# Substitutions in an antibody Fv against a bacterial YdhG-like domain-containing protein

The target is a bacterial YdhG-like domain-containing protein: MTAKRAPNSATASKNITKRIQELGDWRGETLAWVRQVIHDADPEIQEEWKWMGTPVWSHDGGVCTGESYKQVVKLTFFRGASLQDPRKLFNSSLEGNTRRAIDIRAGEKLNEAAFKKLIRAAVAANSAATRASTSGGRSGRRSPT

Starting Fv, with heavy (HC) and light (LC) chains each numbered sequentially: VH: EVQLQQSGAELVRPGALVKLSCKASGFTIDESAIHWVKQRPEQGLELIGWIHLERDATIYDPKFQDKASITADTSSNTAYLQLSSLTSEDTAVYYCARLAFLFLDYWGQGTTLTVSS VL: DIKMTQSPSSMSASLGESVTITCKASRDIEDDVSWYQQKPWKSPKTLIYYGNYLDDGVPSRFSGSGSGQDYSLTISSLESDDTATYYCLQDDSALLTFGSGTKLELK

Co-folded model of the target and the binder:
């Protein structure tokens, strides 16, 4: 990761904190927990704030988003279709070729250990894609930063 | 299946007002930002603005601030674009599109508006 | 406002060749770029998002690259069906802006 930017990450982190506070209900609590577990799984994870309201976690490219809707907190994994998911955490966007999502509803809790494994697998997939891109030409570069 | 179904072609006089619709199916319209995009004949794409009901946000490109009004209705799952004081410069195809997961992932089929005296 | 300067405005190429279309943003947009294909009288279709991720159903001969301010769409092994106009879009700000478009014709 170059070109990217500690200052942007610090601003993104403040915005994510503010969004969590503004939600003020179970969705804020869920998003805060998700954020902490992602950080615990990958202390080098970067935070981004996209399109004026979407948290994104990245490491060598996008790992997942954290969107809040009326009935769900939705985590969409950029490479979800290619990840091993033996505990069946993915429960949404199951028809796509690339993305998968985890819809978390009020009162639901993810298995923390399984979620950490999924985050680490997503980071590993990003790193593998980056190596393939640089060695084989530029059909696809490492996802942004 | 996600779809955005737009209203039919319109032929209107200069100075008139028109309201175009964009009906969503396969998702709830209040959970996404619905964008309106203008394309004049043989020209590129330009943003008019967007609405996100859950976030209580409606944003316009400054060029359209006094021309366009974007609304949406959750009971009909439909977004609307109202254009006022029409001139020949408003003759275009108008698209609605959903922004989800960091890009405009689904587009309506477009509505052709012709402003003719 | 973020300006997206897209080039070239038009190009011709032969079947089987590779072409590259570029967009330069007026500031770092942190890979918040997507690419769209539009055929005559049709709505745009998404090809690439977040810099270099293929949307579902898009052939792998389409690829996105770049970072910071400079982004590219590459189409390898051109097919006749690739005749279209291509647009980049930035969504790093609330006011999304498109590039001016690149009209691609197969010889």
């Amino acid at each position: 990761m170059t070109a990217k930017r500690a200052p942007n990450s610090a601003t993104a982190s403040k915005n994510i904190t503010k969004r969590i506070q503004e939600l003020g209900d179970w969705r804020g609590e869920t998003l805060a927990w998700v954020r902490q577990v992602i950080h615990d799984a990958d202390p080098e994870i970067q935070e981004e704030w996209k399109w004026m309201g979407t948290p994104v976690w990245s490491h060598d490219g996008g790992v997942c988003t954290g969107e809040s809707y009326k009935q769900v907190v939705k985590l969409t994994f950029f490479r979800g279709a290619s990840l091993q998911d033996p505990r069946k955490l993915f429960n949404s966007s199951l028809e796509g070729n690339t993305r998968r999502a985890i819809d978390i509803r009020a009162g639901e809790k993810l298995n923390e250990a399984a979620f950490k494994k999924l985050i680490r697998a997503a980071v590993a997939a990003n790193s593998a894609a980056t190596r393939a891109s640089t060695s084989g030409g530029r059909s696809g570069r490492r996802s942004p930063t | 299946e996600v779809q955005l179904q737009q209203s039919g072609a319109e032929l209107v006089r200069p100075g008139a007002l028109v309201k175009l619709s964009c009906k969503a199916s396969g998702f709830t319209i209040d959970e996404s930002a619905i964008h309106w995009v203008k394309q004049r004949p043989e020209q590129g794409l330009e943003l008019i603005g967007w609405i996100h009901l859950e976030r209580d946000a409606t944003i316009y490109d400054p060029k359209f601030q006094d021309k366009a009004s974007i609304t949406a209705d959750t009971s009909s799952n439909t977004a609307y674009l109202q254009l006022s004081s029409l001139t020949s410069e408003d003759t275009a195809v108008y698209y609605c599109a959903r922004l989800a997961f960091l890009f405009l992932d689904y587009w309506g089929q477009g509505t052709t508006l012709t402003v003719s005296s | 406002d973020i300006k997206m300067t897209q080039s070239p405005s038009s190009m011709s190429a032969s079947l089987g060749e590779s072409v590259t279309i570029t967009c330069k943003a007026s500031r770092d947009i942190e890979d918040d770029v997507s690419w769209y294909q539009q055929k005559p009288w049709k709505s745009p279709k998404t090809l690439i998002y977040y810099g270099n991720y293929l949307d579902d159903g898009v052939p792998s001969r389409f690829s996105g690259s770049g970072s910071g301010q400079d982004y590219s769409l590459t189409i390898s092994s051109l097919e006749s069906d690739d005749t279209a106009t291509y647009y980049c879009l930035q969504d790093d700000s609330a006011l999304l802006t498109f590039g001016s478009g690149t009209k691609l014709e197969l010889k």

All structures and binding effects described here, however plausible, are computed and not measured.

## 1. HC E31A and HC F101Y

The mutant combining HC E31A and HC F101Y ranks far worse than the starting baseline. Originally, HC E31 rests against target Y69, and HC F101 in CDR-H3 nestles among target T65, T76, F78 and R99. That site may not accommodate an added hydroxyl, but the mutant cannot be placed reliably on the target, and either substitution could be responsible.

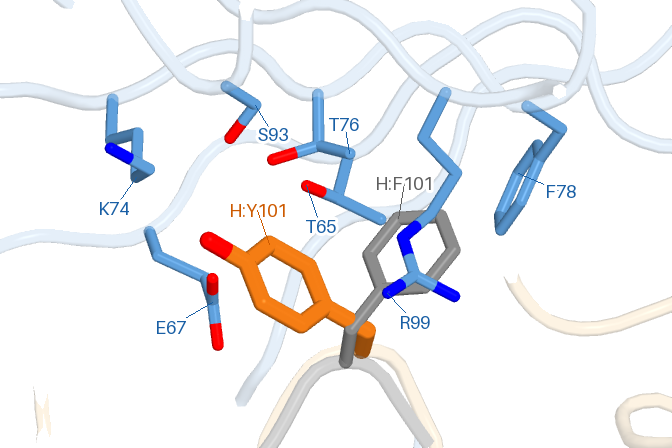
HC F101Y near target T65, T76, F78 and R99, with the old side chain gray, the new one orange and target residues blue. The close-ups each come from a single predicted structure, whose polar contacts are dashed; only those that persist from model to model count as bonds in the text.

## 2. LC Y49L and LC D92E

Together, LC Y49L and LC D92E are predicted to be beneficial, and both enter the baseline. The framework tyrosine lies against target F78 and hydrogen-bonds to target R99, whereas leucine only grazes the arginine. In CDR-L3, glutamate reaches one methylene farther than aspartate, turning a marginal contact with target K50 into a salt bridge. Elsewhere, HC E31 meets target K70, and the LC G57 backbone bonds to target N97. These gains may outweigh the lost tyrosine contacts.

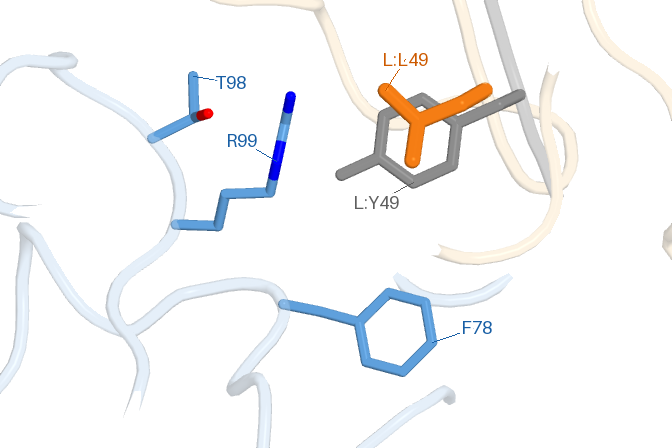
LC Y49L beside target F78, T98 and R99.

## 3. HC F103Y and LC N52T

With HC F103Y and LC N52T, the Fv is predicted to bind more weakly, and the baseline stands. The CDR-H3 substitution exchanges packing against target R99 for a hydrogen bond. In CDR-L2, threonine gives up the asparagine's contacts with target R142 and S143 and only skims target R141. The Fv also shifts, breaking the bridge between LC E92 and target K50, which may contribute.

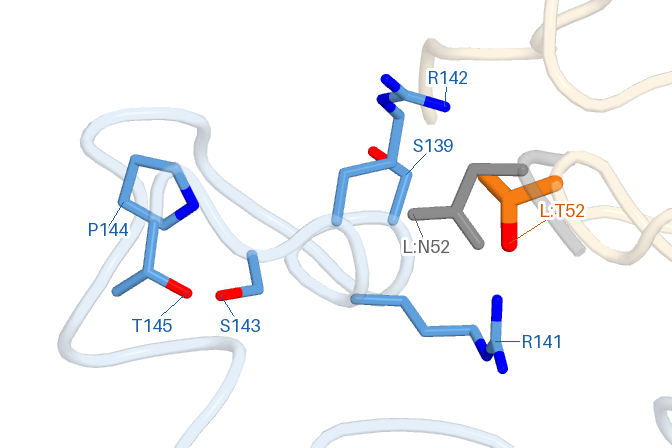
LC N52T near target R141, R142 and S143.

## 4. HC L99A

HC L99A is predicted to be strongly deleterious and is dropped. This CDR-H3 leucine is one of several HC residues surrounding target W51. Alanine loses that contact and merely brushes target M52. The Fv moves, and LC bonds to target K50, N97 and T98 disappear, suggesting that hydrophobic bulk beside the tryptophan helps position both chains.

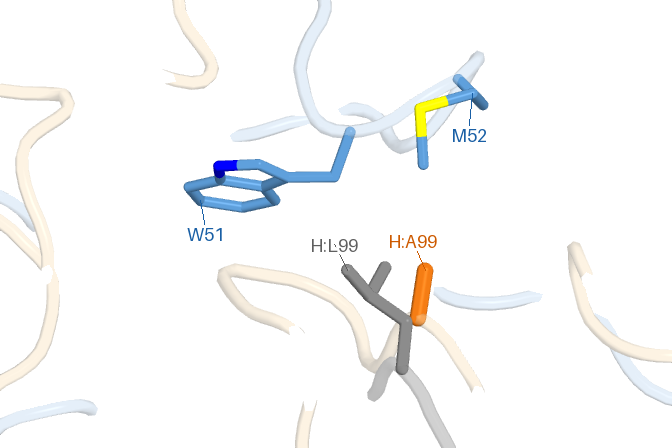
HC L99A beside target W51 and M52.

## 5. HC F101Q and LC L54F

The pair HC F101Q and LC L54F comes out far behind in the prediction. Glutamine hydrogen-bonds to target R99 and still touches target T76, but lacks the ring's packing against target T65 and F78. LC position 54 hardly reaches target T98 with either side chain. Lost aromatic packing is thus the likelier cause, although LC bonds to target K50 and N97 also vanish.

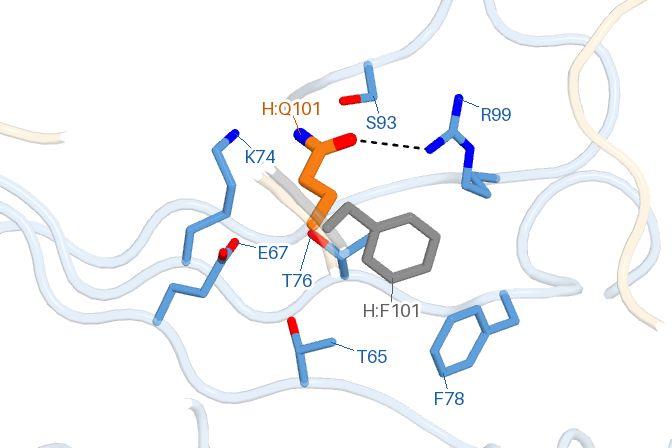
HC F101Q among target T65, E67, T76, F78 and R99.

## 6. HC F103Y and LC Y53K

For HC F103Y with LC Y53K, the predicted effect is strongly negative. In the baseline, HC F103 leans on target R99, while LC Y53 bonds to the target G62 backbone and contacts target F78, R79 and P144. Lysine would remove a ring and bring positive charge near target R79. This explanation is tentative, since the mutant yields no dependable model of the complex.

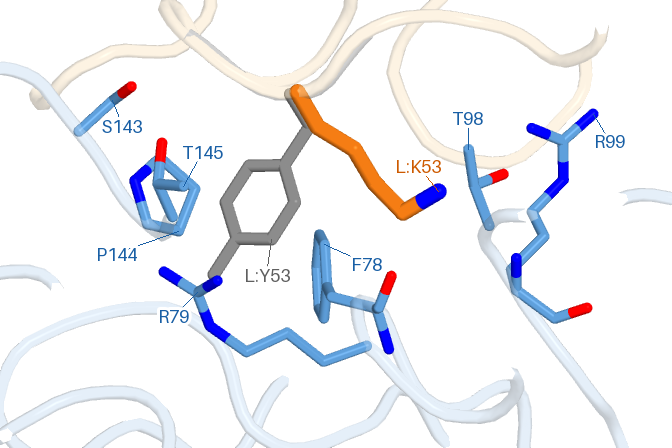
LC Y53K, overlaid on the baseline pose, near target F78, R79 and P144.

## 7. LC Y50H and LC Y53N

The mutant carrying LC Y50H and LC Y53N ranks much worse. Histidine stays against target F78 but loses the hydrogen bond to target E48. Asparagine loses the bond to target G62 and scarcely reaches target F78 or R79, and the Fv shifts. Tyrosine plausibly suits this patch because it offers both a broad ring and a far-reaching hydroxyl.

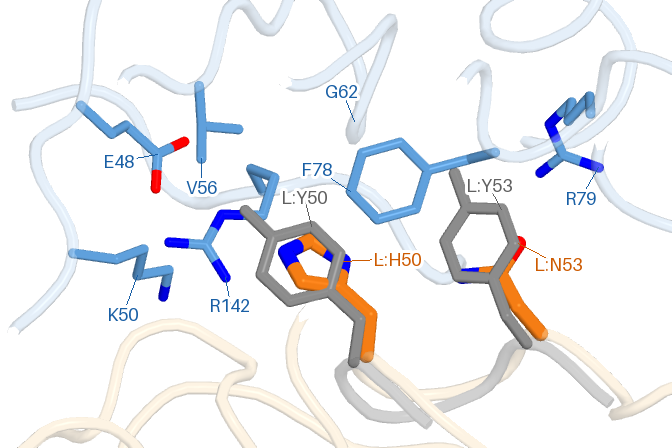
LC Y50H and LC Y53N around target E48, G62, F78 and R79.

## 8. LC D56G

LC D56G is predicted to weaken binding greatly. The CDR-L2 aspartate touches target G96 and hydrogen-bonds to the backbone of target N97 and T98, as well as to the latter's side chain. Glycine keeps only a faint contact with target N97. The Fv repositions and loses bonds to target G62 and K70, so the aspartate appears to anchor it on this loop.

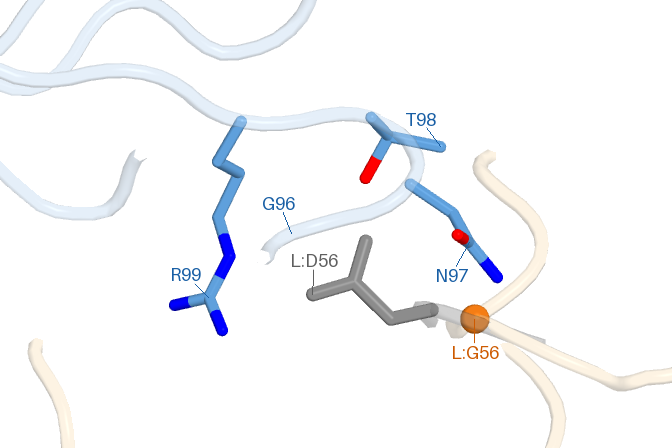
LC D56G beside target G96, N97 and T98.

## 9. LC N52S

LC N52S comes out ahead in the prediction and joins the baseline. Asparagine contacts target R142 and S143, near the C terminus, whereas the smaller serine only brushes target R141. The contacts do not explain the improvement.

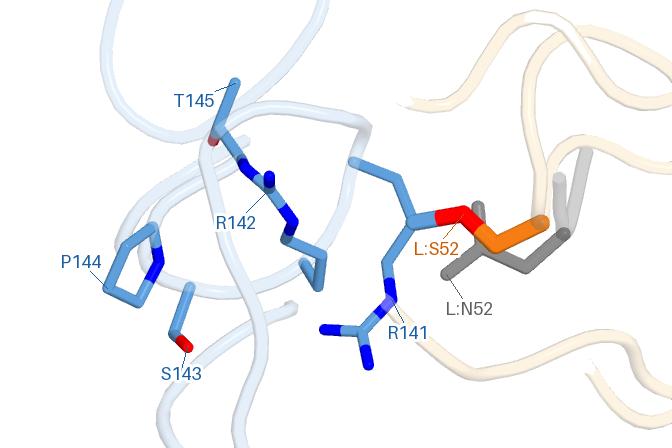
LC N52S near target R141, R142 and S143.

## 10. LC E30R

LC E30R is predicted to be roughly neutral and is not retained. The CDR-L1 glutamate holds target K50 through a salt bridge and a backbone hydrogen bond, while arginine lies against target N8 instead. The Fv shifts, parting LC E92 from target K50 and HC H52 from target W51. These particular contacts seem dispensable, perhaps because LC D32 also pairs with the lysine.

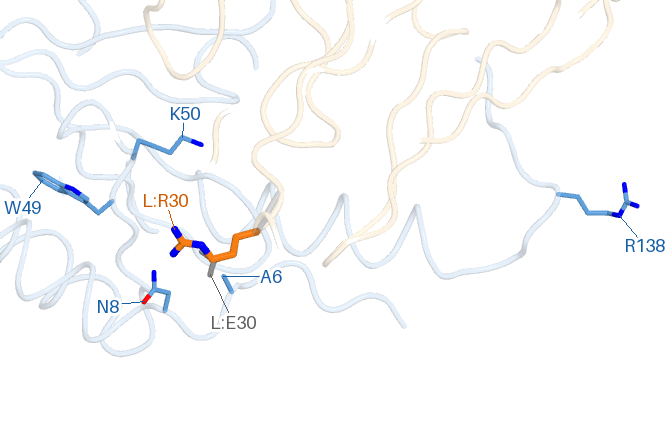
LC E30R near target N8 and K50.

## 11. HC E54Q and HC F101L

Combining HC E54Q with HC F101L has a large negative predicted effect. HC position 54 makes only marginal contacts before and after. Leucine at HC position 101 keeps target T65 but packs against target W51 and E67 in place of T76, F78 and R99. The Fv moves, and HC A33 and HC H52 lose target W51. A branched side chain may be a poor replacement for the flat ring, though its effect is not isolated.

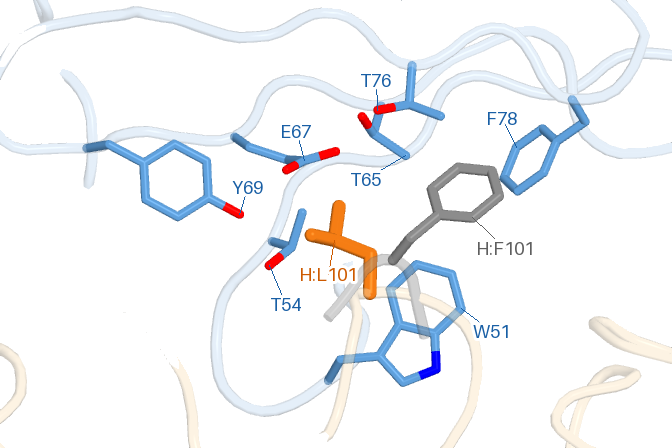
HC F101L among target W51, T65, E67, T76 and F78.

## 12. HC E31Y and LC D31Y

The mutant with HC E31Y and LC D31Y ranks about level with the baseline, which is kept. The HC tyrosine preserves packing against target Y69 and K70, and trades a hydrogen bond to the latter's backbone for one to target R27, possibly an even exchange. LC position 31 stays peripheral, grazing target A3 instead of target G140 and R142.

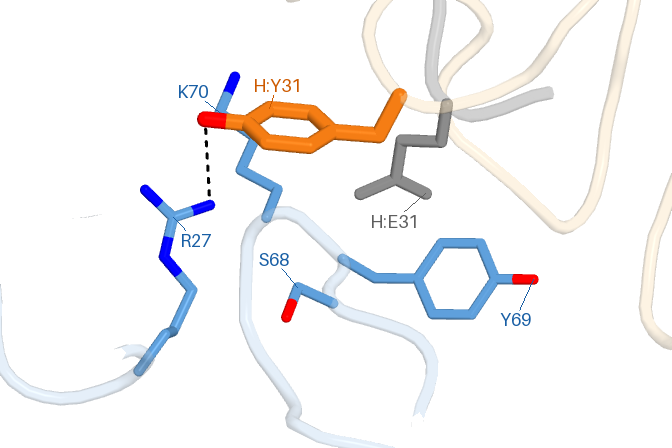
HC E31Y beside target R27, Y69 and K70.

## 13. HC E31D and HC S32H

With HC E31D and HC S32H, the Fv is predicted to bind more tightly, and both substitutions are carried forward. Aspartate retains the glutamate's packing against target Y69 and K70 and its bond to the K70 backbone. Histidine reaches target Y69, where serine had no consistent partner. This added ring contact in CDR-H1 could explain the gain, but neither substitution is tested alone.

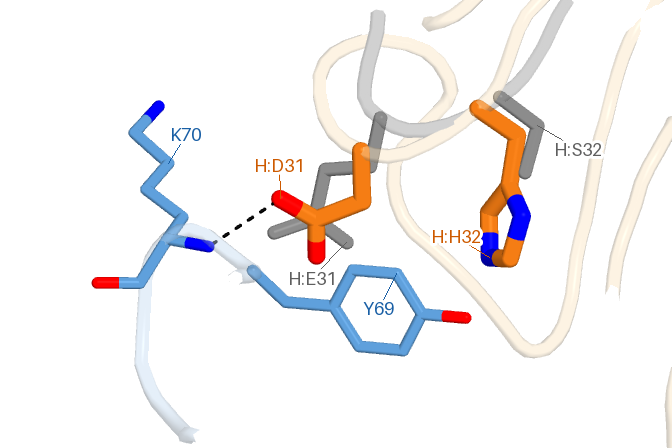
HC E31D and HC S32H beside target Y69 and K70.

## 14. LC E30R and LC D55G

Pairing LC E30R with LC D55G is predicted to be deleterious. Arginine replaces a salt bridge to target K50 with a nearby like charge. Glycine forfeits the bridge to target R99, although its backbone bonds to target N97 and LC D56 takes over the arginine. HC E54 also loses its bridge to target R27. Because LC E30R alone is about neutral on an earlier baseline, LC D55G or the combination is the more probable cause.

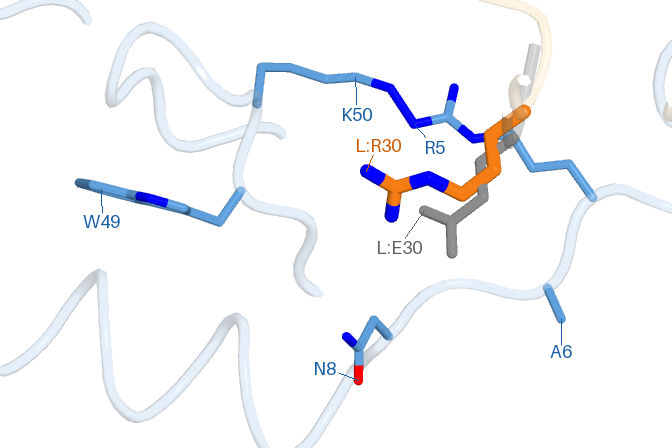
LC E30R near target R5, N8 and K50.

## 15. HC E54D and LC E30S

HC E54D with LC E30S leaves the prediction essentially unchanged, and neither is adopted. The shorter CDR-H2 acid keeps the salt bridge to target R27 but not the one to target R19. Serine preserves the backbone hydrogen bond to target K50 while losing the salt bridge and a bond to target N8. The lost polar contacts apparently add little, as is common near solvent.

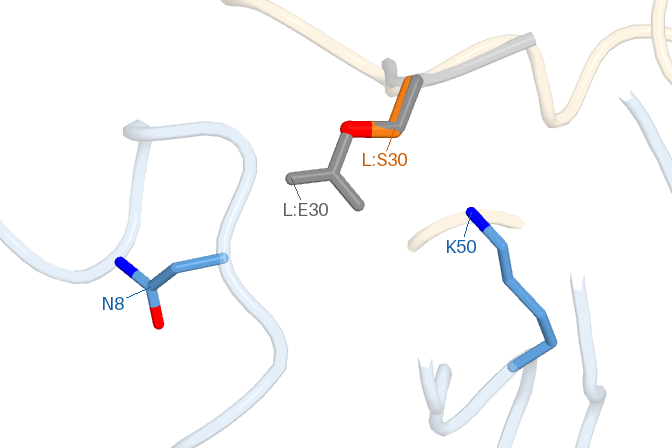
LC E30S beside target N8 and K50.

## Final design and target preferences

The best design is mutant 13, which ranks far better than the starting Fv. It carries HC E31D and S32H, with LC Y49L, N52S and D92E.

Final sequence: VH: EVQLQQSGAELVRPGALVKLSCKASGFTIDDHAIHWVKQRPEQGLELIGWIHLERDATIYDPKFQDKASITADTSSNTAYLQLSSLTSEDTAVYYCARLAFLFLDYWGQGTTLTVSS VL: DIKMTQSPSSMSASLGESVTITCKASRDIEDDVSWYQQKPWKSPKTLILYGSYLDDGVPSRFSGSGSGQDYSLTISSLESDDTATYYCLQDESALLTFGSGTKLELK

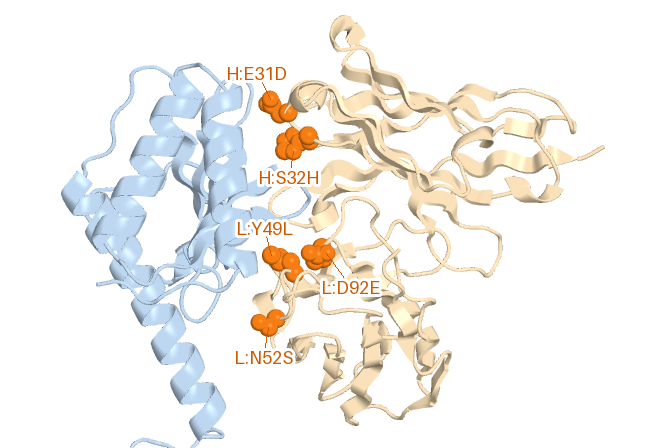
The final complex, with the target pale blue, the Fv pale orange and side chains that differ from the start as orange spheres.

The predictions favor a hydrophobic CDR-H3, with leucine at HC 99 against target W51 and phenylalanine at HC 101 among target T65, T76, F78 and R99. In CDR-L2, they favor tyrosines at LC 50 and 53 around target F78, aspartate at LC 56 on the target G96–T98 loop, and probably aspartate at LC 55 opposite target R99. HC D31 and H32 together suit target Y69 and K70. Serine is preferred to asparagine at LC 52, and LC L49 with E92 is favored as a pair, although the glutamate's salt bridge is absent from the final model.

LC positions 30 and 31 appear tolerant. The predictions argue against truncating HC L99 or LC D56 and, on the evidence of paired substitutions only, against replacing HC F101 or the two CDR-L2 tyrosines, or adding a hydroxyl to HC F103.